The starting design was a 118-residue nanobody, modelled against a largely helical face of a DUF982 domain-containing protein from the Rhizobium/Agrobacterium group. All structures and outcomes described here were computed, and none was measured by experiment.

Target sequence: MPSTTRWMPPVKIGNASIIGPLEAHHFMMKRWPHVKGAKFALAHMAILAALDGRQTSQEARASFDRAVKEACLN

Starting nanobody: QVQLVETGGGLVQPGGSLKLSCAASGSISSALYTGWYRQAPGKQRELVATMMGNGITASEDSVKGRFTISRDNAKNTVYLQMNSLKPEDTAVYYCNAIFIRGGWRQYWGQGTQVTVSS

Predicted complex (target, then binder):
Amino acid sequence: MPSTTRWMPPVKIGNASIIGPLEAHHFMMKRWPHVKGAKFALAHMAILAALDGRQTSQEARASFDRAVKEACLN
Amino acid sequence: QVQLVETGGGLVQPGGSLKLSCAASGSISSALYTGWYRQAPGKQRELVATMMGNGITASEDSVKGRFTISRDNAKNTVYLQMNSLKPEDTAVYYCNAIFIRGGWRQYWGQGTQVTVSS
């Protein structure tokens, strides 16, 4: 069940804890700031690939962390 | 349904250039992402470059500065300009489009072969 793989530890964004790729996808679609950079795009591609089983959940986590730093959400 | 058709692949010498085209049968102006992947023999399909609907682009480090993604919405076409080609760039190149409408949907082309060899 790829969508149930948890990130250990979760990625923290303010009060939110992002526990995996599906939650990250939803956060990126619904709660991300309006201005988006290149690392947002790379992370989103990695997250969708992980949800499709084409990349690992941990690769997606690493890419998501970089996007969070780019957006100064950490 | 969207169909994607890649053209522009071929055999080229190291240091050469190619421009790939991806023609879409339906509108890609509303796509969340459009982009290019490649797959070398025995390897997994990997992202090369992608463009968000708002025009922001991103590319893998190995092609940064050599490959440029662009889009012509009037022609429903996405391009990949490939310069300073290396033997390591040899792969089948696939066009991809991702839409968000009640969930995400991905569409893939059939691929076009790029071979970089002396």

Residues are numbered sequentially along each chain, without an antibody numbering scheme. At the centre of the interface, the target's Met45 was surrounded by the binder's Tyr33 (CDR1), Leu47 (framework), Thr50 (CDR2) and Ile98 (CDR3). Tyr33 also lay against target Ala41 and His44, forming a hydrogen bond with the histidine, while Ile98 reached target Leu48.

On one flank, CDR2 placed Met52 against the target's Lys36, Phe40 and Ala41, and Ala58 against its Ala38 and Leu42. On the other, CDR3 set Ile100 on target Met29 and Trp104 on target His25, Leu48 and Leu51, with Gln106 hydrogen-bonded to target Asp52.

## Candidate 1: Y33I and T57K

With Y33I in CDR1 and T57K in CDR2, the binder ended up with far worse predicted binding than the starting design. Tyr33 had rested on target Ala41, His44 and Met45, whereas Thr57 had only grazed target Ala38. The variant could not be placed reliably on the target. Isoleucine lacks both the ring and the hydroxyl of tyrosine, which may have mattered, but its effect could not be separated from that of the lysine.

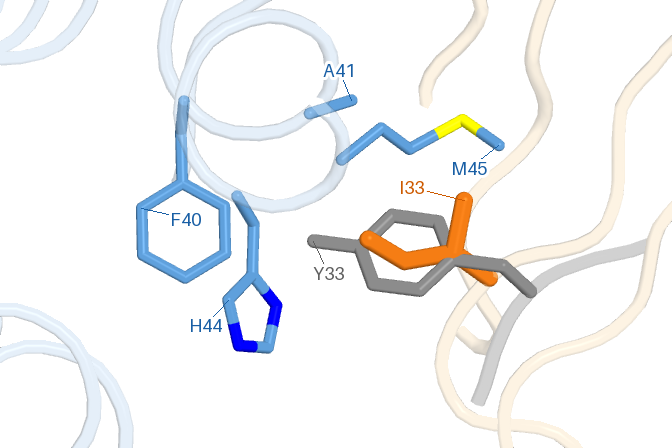
Y33I, with the old side chain in gray, the new one in orange, and target Phe40, Ala41, His44 and Met45 in blue. Dashes in these pictures mark polar contacts in a single prediction; the description keeps to bonds found in a majority of the models.

## Candidate 2: I98V

The I98V variant's engagement with the target was predicted to remain steady, and the starting design was retained. Valine, one carbon smaller, only brushed the target's Met45 and Leu48, against which isoleucine had packed. Meanwhile, binder Tyr37 came to rest on target Met45 and binder Gln106 gained a hydrogen bond to target Arg54, possibly offsetting the looser fit.

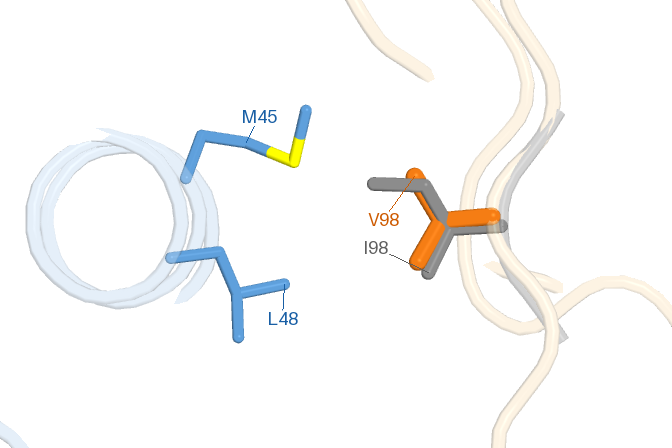
I98V beside target Met45 and Leu48.

## Candidate 3: M52P and W104F

Making M52P in CDR2 and W104F in CDR3 was predicted to compromise binding severely. No dependable arrangement of the complex emerged. Proline could hardly reproduce methionine's reach toward target Lys36 and Phe40, and phenylalanine offers less surface than tryptophan to target His25, Leu48 and Leu51. Either mutation, or both, could have been responsible.

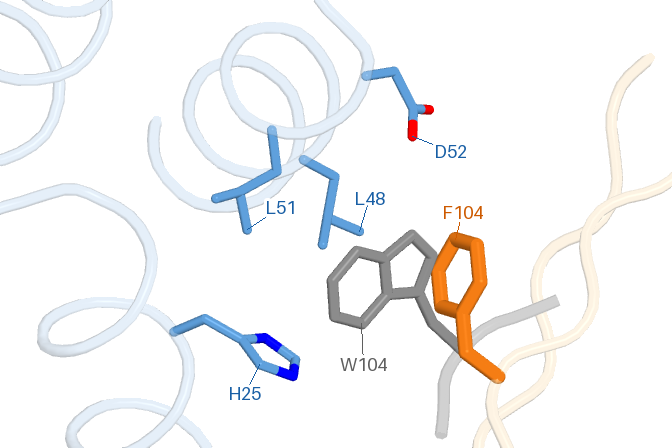
W104F, superimposed on the earlier design's pose, with target His25, Leu48, Leu51 and Asp52.

## Candidate 4: Y33R

The Y33R variant's affinity was estimated to be far lower than that of the starting design. Where tyrosine had fitted against target Ala41, His44 and Met45, arginine yielded no trustworthy binding mode. This mutation was made alone, so the loss could be assigned to position 33. A flexible, charged side chain was probably a poor substitute for a flat ring on this mostly nonpolar patch.

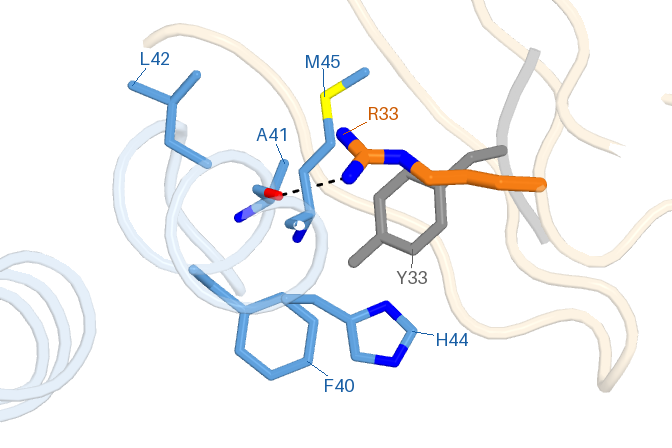
Y33R with target Phe40, Ala41, Leu42, His44 and Met45.

## Candidate 5: M52I and I98F

With M52I and I98F in place, the binder underperformed the starting design in the predictions. Ile52 kept target Ala41 but no longer reached Lys36 or Phe40. Phe98 retained target Leu48 while exchanging Met45 for His44, and binder Trp104 lost target Leu51. Shorter reach in CDR2 and extra bulk in CDR3 may both have disturbed the fit.

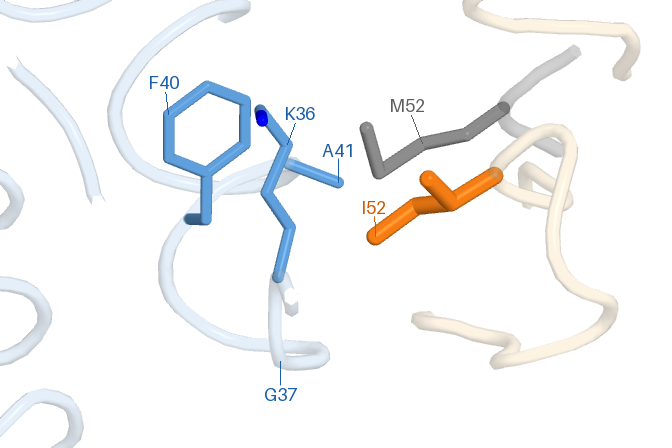
M52I near target Lys36, Gly37, Phe40 and Ala41.

## Candidate 6: M52L and I98A

Carrying M52L and I98A, the binder was greatly impaired in modelled binding relative to the starting design. Its position on the target was too uncertain for new contacts to be read. Alanine may have left a gap over target Met45 and Leu48, and branched leucine may have fitted less well than methionine, but neither was tested alone.

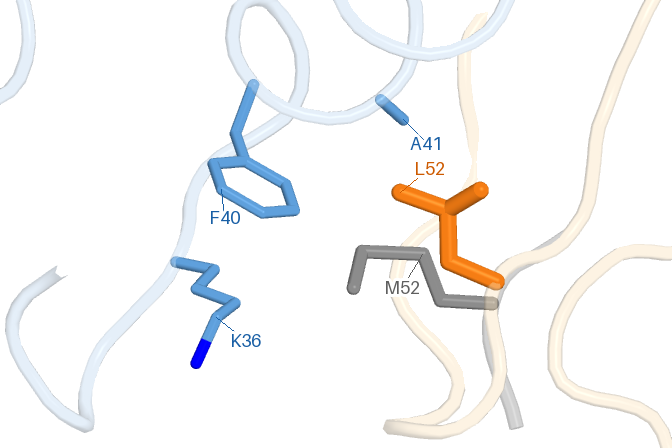
M52L, overlaid on the earlier design's pose, with target Lys36, Phe40 and Ala41.

## Candidate 7: N54S

As for N54S in CDR2, the binder ended up with better predicted binding, and this candidate became the best design so far. Neither asparagine nor serine made a lasting contact with the target, so the contacts did not explain the gain. Ser54 was carried into all subsequent candidates.

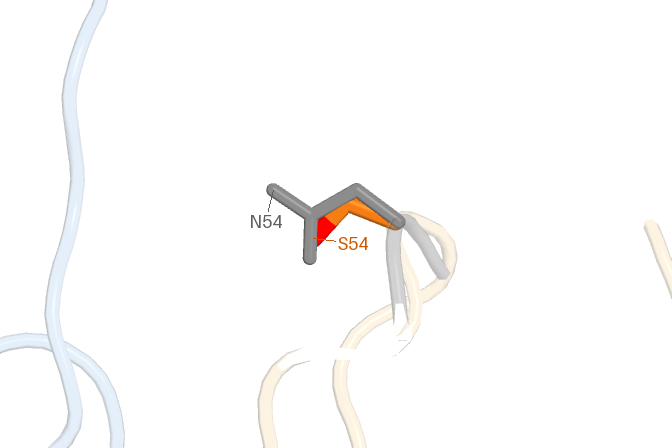
N54S, with no target residue near enough to be drawn.

## Candidate 8: I56P

The I56P variant's computed engagement with the target faded sharply, and the mutation was discarded. In the best design so far, Ile56 of CDR2 lay against Gly37 in a target loop, whereas proline made no persistent contact. Binder Met52 also lost target Ala41, although binder Tyr37 picked up target Met45. Proline restricts the backbone and may have distorted CDR2 as well as uncovering the glycine.

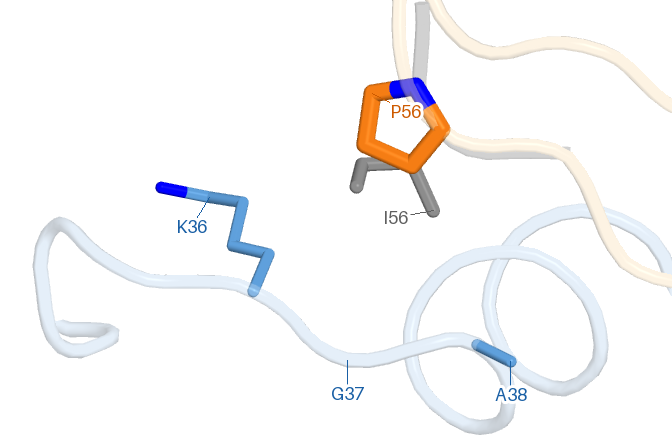
I56P beside target Lys36, Gly37 and Ala38.

## Candidate 9: M52E

Introducing M52E was predicted to weaken binding greatly compared with the best design so far. Of methionine's partners on the target, glutamate kept only Ala41, and the nanobody shifted. Its Tyr37 now touched target Ala49 and hydrogen-bonded to the backbone of Met45, while its Gln44 met target Thr56. In CDR3, however, Trp104 lost target Leu51 and Gln106 lost its bond to target Asp52. A carboxylate probably suited the nonpolar surface around target Phe40 poorly, and the new framework contacts did not make up the difference.

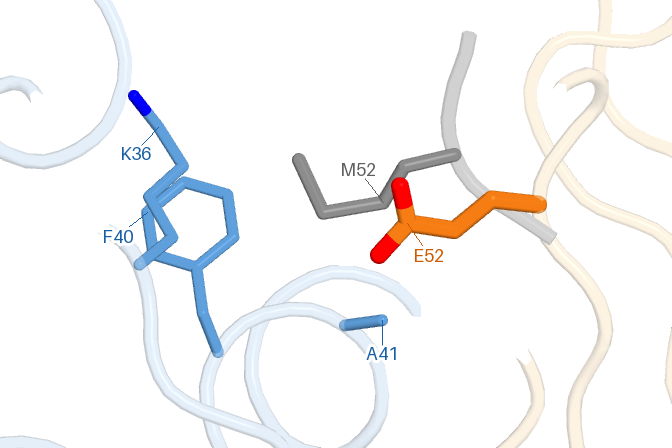
M52E with target Lys36, Phe40 and Ala41.

## Candidate 10: L32D and I56V

The affinity of the variant combining L32D in CDR1 with I56V in CDR2 was estimated to be higher than that of the best design so far, and both mutations were kept. Leu32 had only skimmed target Met29 and His44, and Asp32 had no stable partner on the target. Val56 preserved the packing against target Gly37. Aspartate may have suited a position at the edge of the interface, but no new contact explained the gain, and neither mutation could be credited individually.

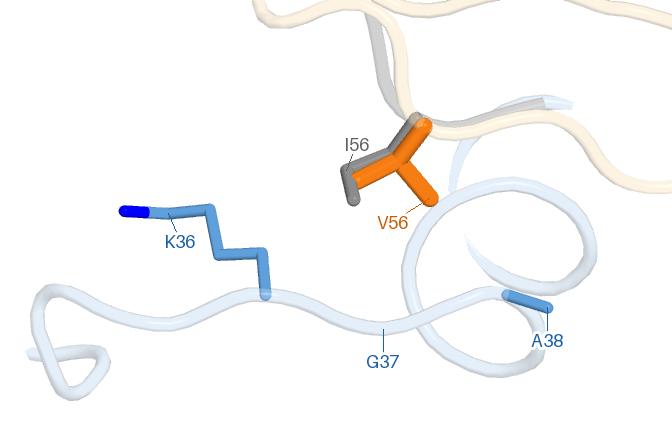
I56V next to target Lys36, Gly37 and Ala38.

## Candidate 11: R101S

With R101S in place in CDR3, the binder was predicted to outperform the best design so far, and this mutation joined N54S, L32D and I56V. Arg101 had made only glancing contact with target Met29, and serine had no regular contact at all. Nearby, binder Trp104 recovered the packing on target His25 seen in the starting design and gained a hydrogen bond to target Asp52. Removing the long, charged side chain may have allowed the loop to seat its tryptophan better.

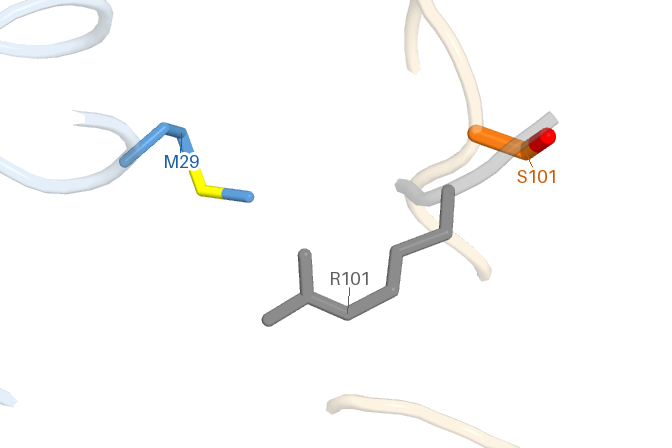
R101S near target Met29.

## Candidate 12: V56N

Carrying V56N, the binder was impaired in predicted binding relative to the best design so far. Asparagine formed a hydrogen bond to the backbone of target Lys36 but gave up valine's packing on Gly37. An amide must shed water to make such a bond, so the exchange may not have repaid the loss of a simple nonpolar contact. Valine was retained.

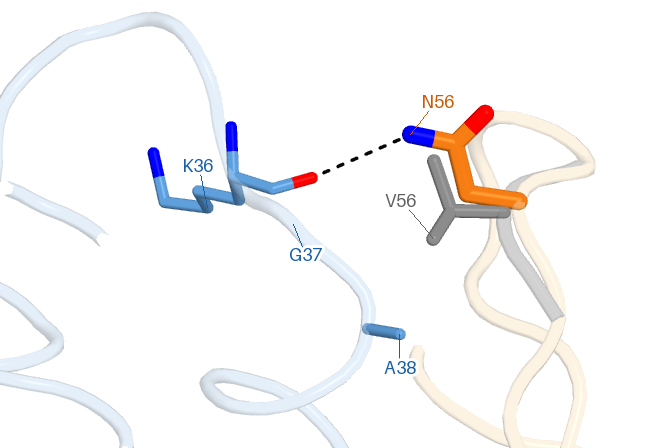
V56N alongside target Lys36, Gly37 and Ala38.

## Candidate 13: T57N

As for T57N in CDR2, modelled binding ended up worse, and threonine stayed. Both side chains merely grazed target Ala38, leaving the decline unexplained by contacts. Threonine's preference for an extended backbone might have helped to support its neighbours in the binder, Val56 and Ala58.

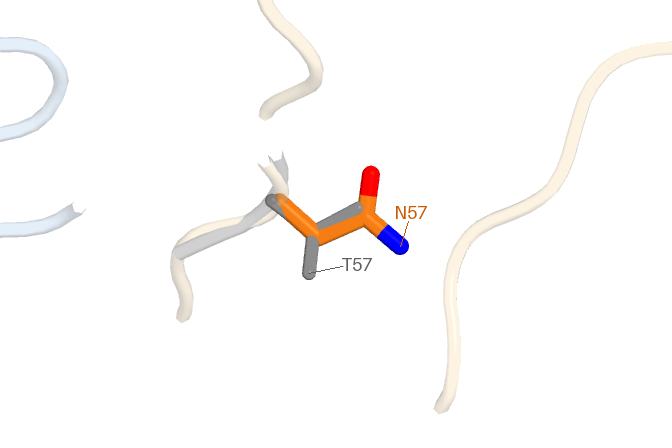
T57N, with no target residue close enough to appear.

## Candidate 14: Y33F and W104Y

With Y33F and W104Y together, the variant's predicted engagement fell far below that of the best design so far. No reliable complex was obtained. Phenylalanine lacks the hydroxyl that presumably linked Tyr33 to target His44, and tyrosine at 104 may not have matched tryptophan's combination of broad packing and a bond to target Asp52. Keeping both positions aromatic was insufficient, although the share of each mutation remained unknown.

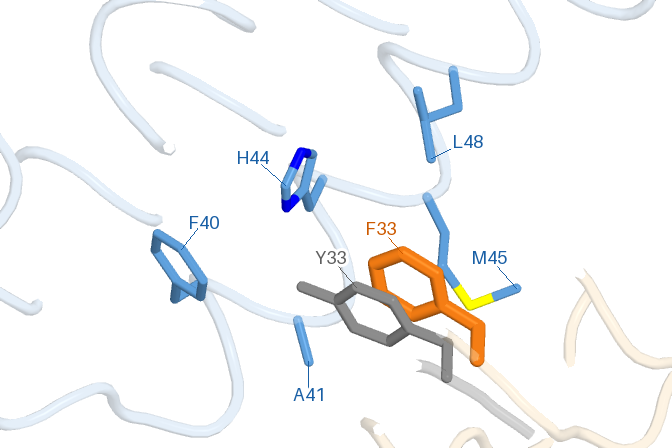
Y33F among target Phe40, Ala41, His44, Met45 and Leu48.

## Candidate 15: I98P and Q106L

Making I98P and Q106L, both in CDR3, was predicted to compromise binding heavily, and neither was adopted. The variant had no well-defined position on the target. Ile98 had covered target Met45 and Leu48, and Gln106 by this stage hydrogen-bonded to target Asp52 and Arg54. A leucine side chain cannot form those bonds, and proline may have deformed the base of the loop, but the two effects could not be disentangled.

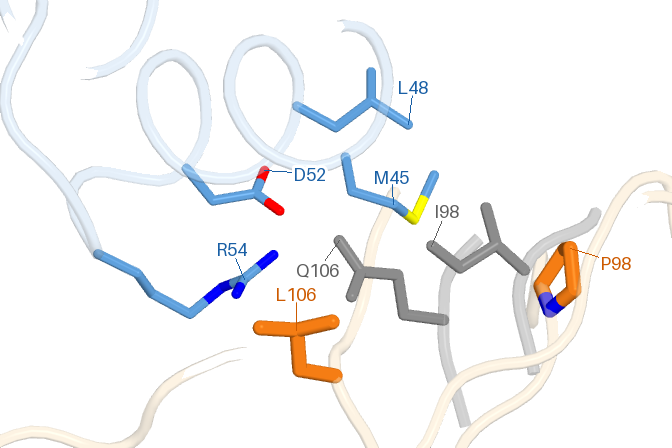
Q106L and I98P, laid over the earlier design's pose, with target Met45, Leu48, Asp52 and Arg54.

## Candidate 16: Y33L

The Y33L variant's affinity was estimated to be far lower than that of the best design so far. With leucine replacing the tyrosine that had met target Ala41, His44 and Met45, the binder could not be positioned with confidence. Taken with Y33R, this suggested that neither hydrophobicity nor hydrogen-bonding ability was enough alone, and that the site favored tyrosine's ring and polar tip.

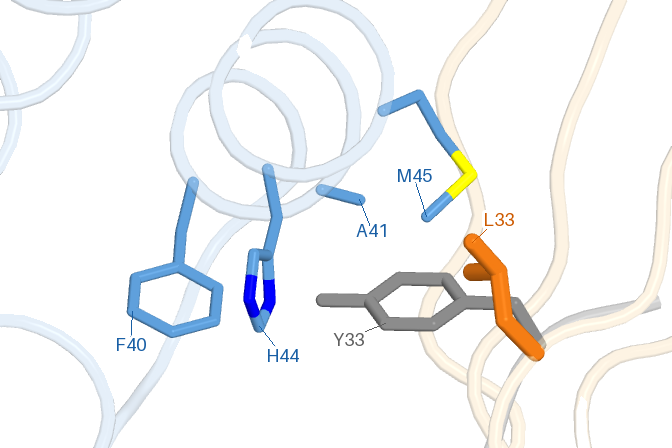
Y33L, superimposed on the earlier design's pose, with target Phe40, Ala41, His44 and Met45.

## Candidate 17: Y33F and M52F

Carrying Y33F and M52F, the binder was severely impaired in computed binding, and the best design so far stood. No credible binding mode was found. The original residues had shared target Ala41, so a rigid ring at 52 may have crowded that spot while Phe33 forfeited the hydrogen bond to target His44. Because Y33F was never tested alone, the importance of the hydroxyl remained an inference.

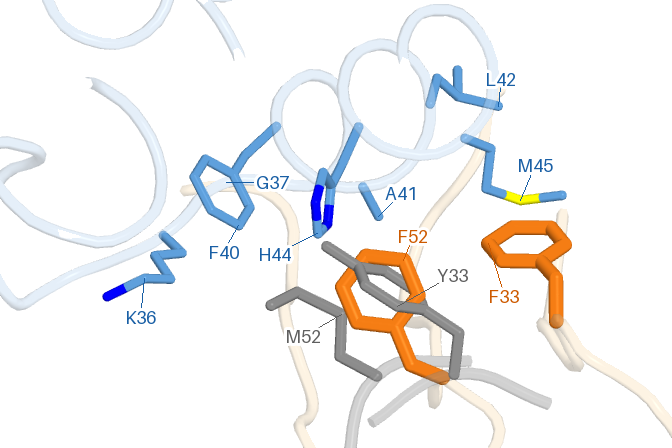
M52F and Y33F with target residues including Lys36, Phe40, Ala41, His44 and Met45.

## The resulting design and the target's preferences

Candidate 11 was the best design overall. It carried L32D, N54S, I56V and R101S, had a confidently modelled interface, and was predicted to bind far better than the starting design.

Final nanobody: QVQLVETGGGLVQPGGSLKLSCAASGSISSADYTGWYRQAPGKQRELVATMMGSGVTASEDSVKGRFTISRDNAKNTVYLQMNSLKPEDTAVYYCNAIFISGGWRQYWGQGTQVTVSS

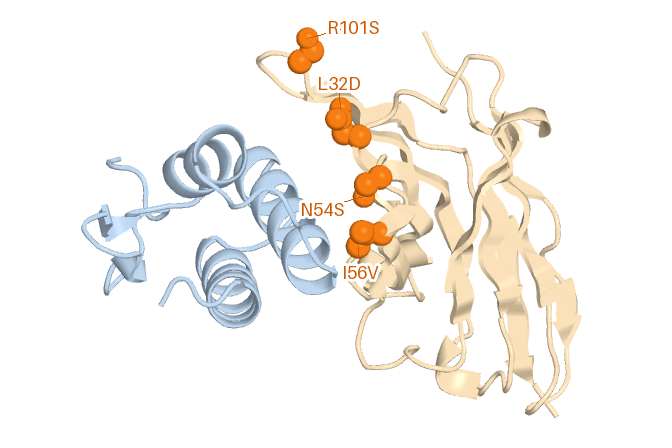
The final complex, with the target in pale blue, the binder in pale orange, and side chains that differ from the start as orange spheres.

The predictions favored a binder that covered the target's helical patch from Ala41 to Leu48 with closely fitting, mostly nonpolar side chains. On the binder, this meant tyrosine at 33, which both packed and bonded to target His44, a long, unbranched methionine at 52, and a medium-sized aliphatic residue at 98, where valine did about as well as isoleucine. Valine or isoleucine at 56 suited the target loop at Gly37, and threonine was preferred to asparagine at 57. Trp104 and Gln106 supplied a broad ring and hydrogen bonds around target Asp52, although they were only ever mutated alongside other positions. Binder Leu47, Thr50, Ala58 and Ile100 completed the interface and were not varied.

The predictions disfavored replacing Tyr33, putting a negative charge at 52, and placing proline or asparagine at 56, even when new contacts appeared. They rewarded leaving the central residues intact and using smaller or more polar side chains at peripheral positions, namely serine at 54 and 101, and aspartate at 32 together with valine at 56.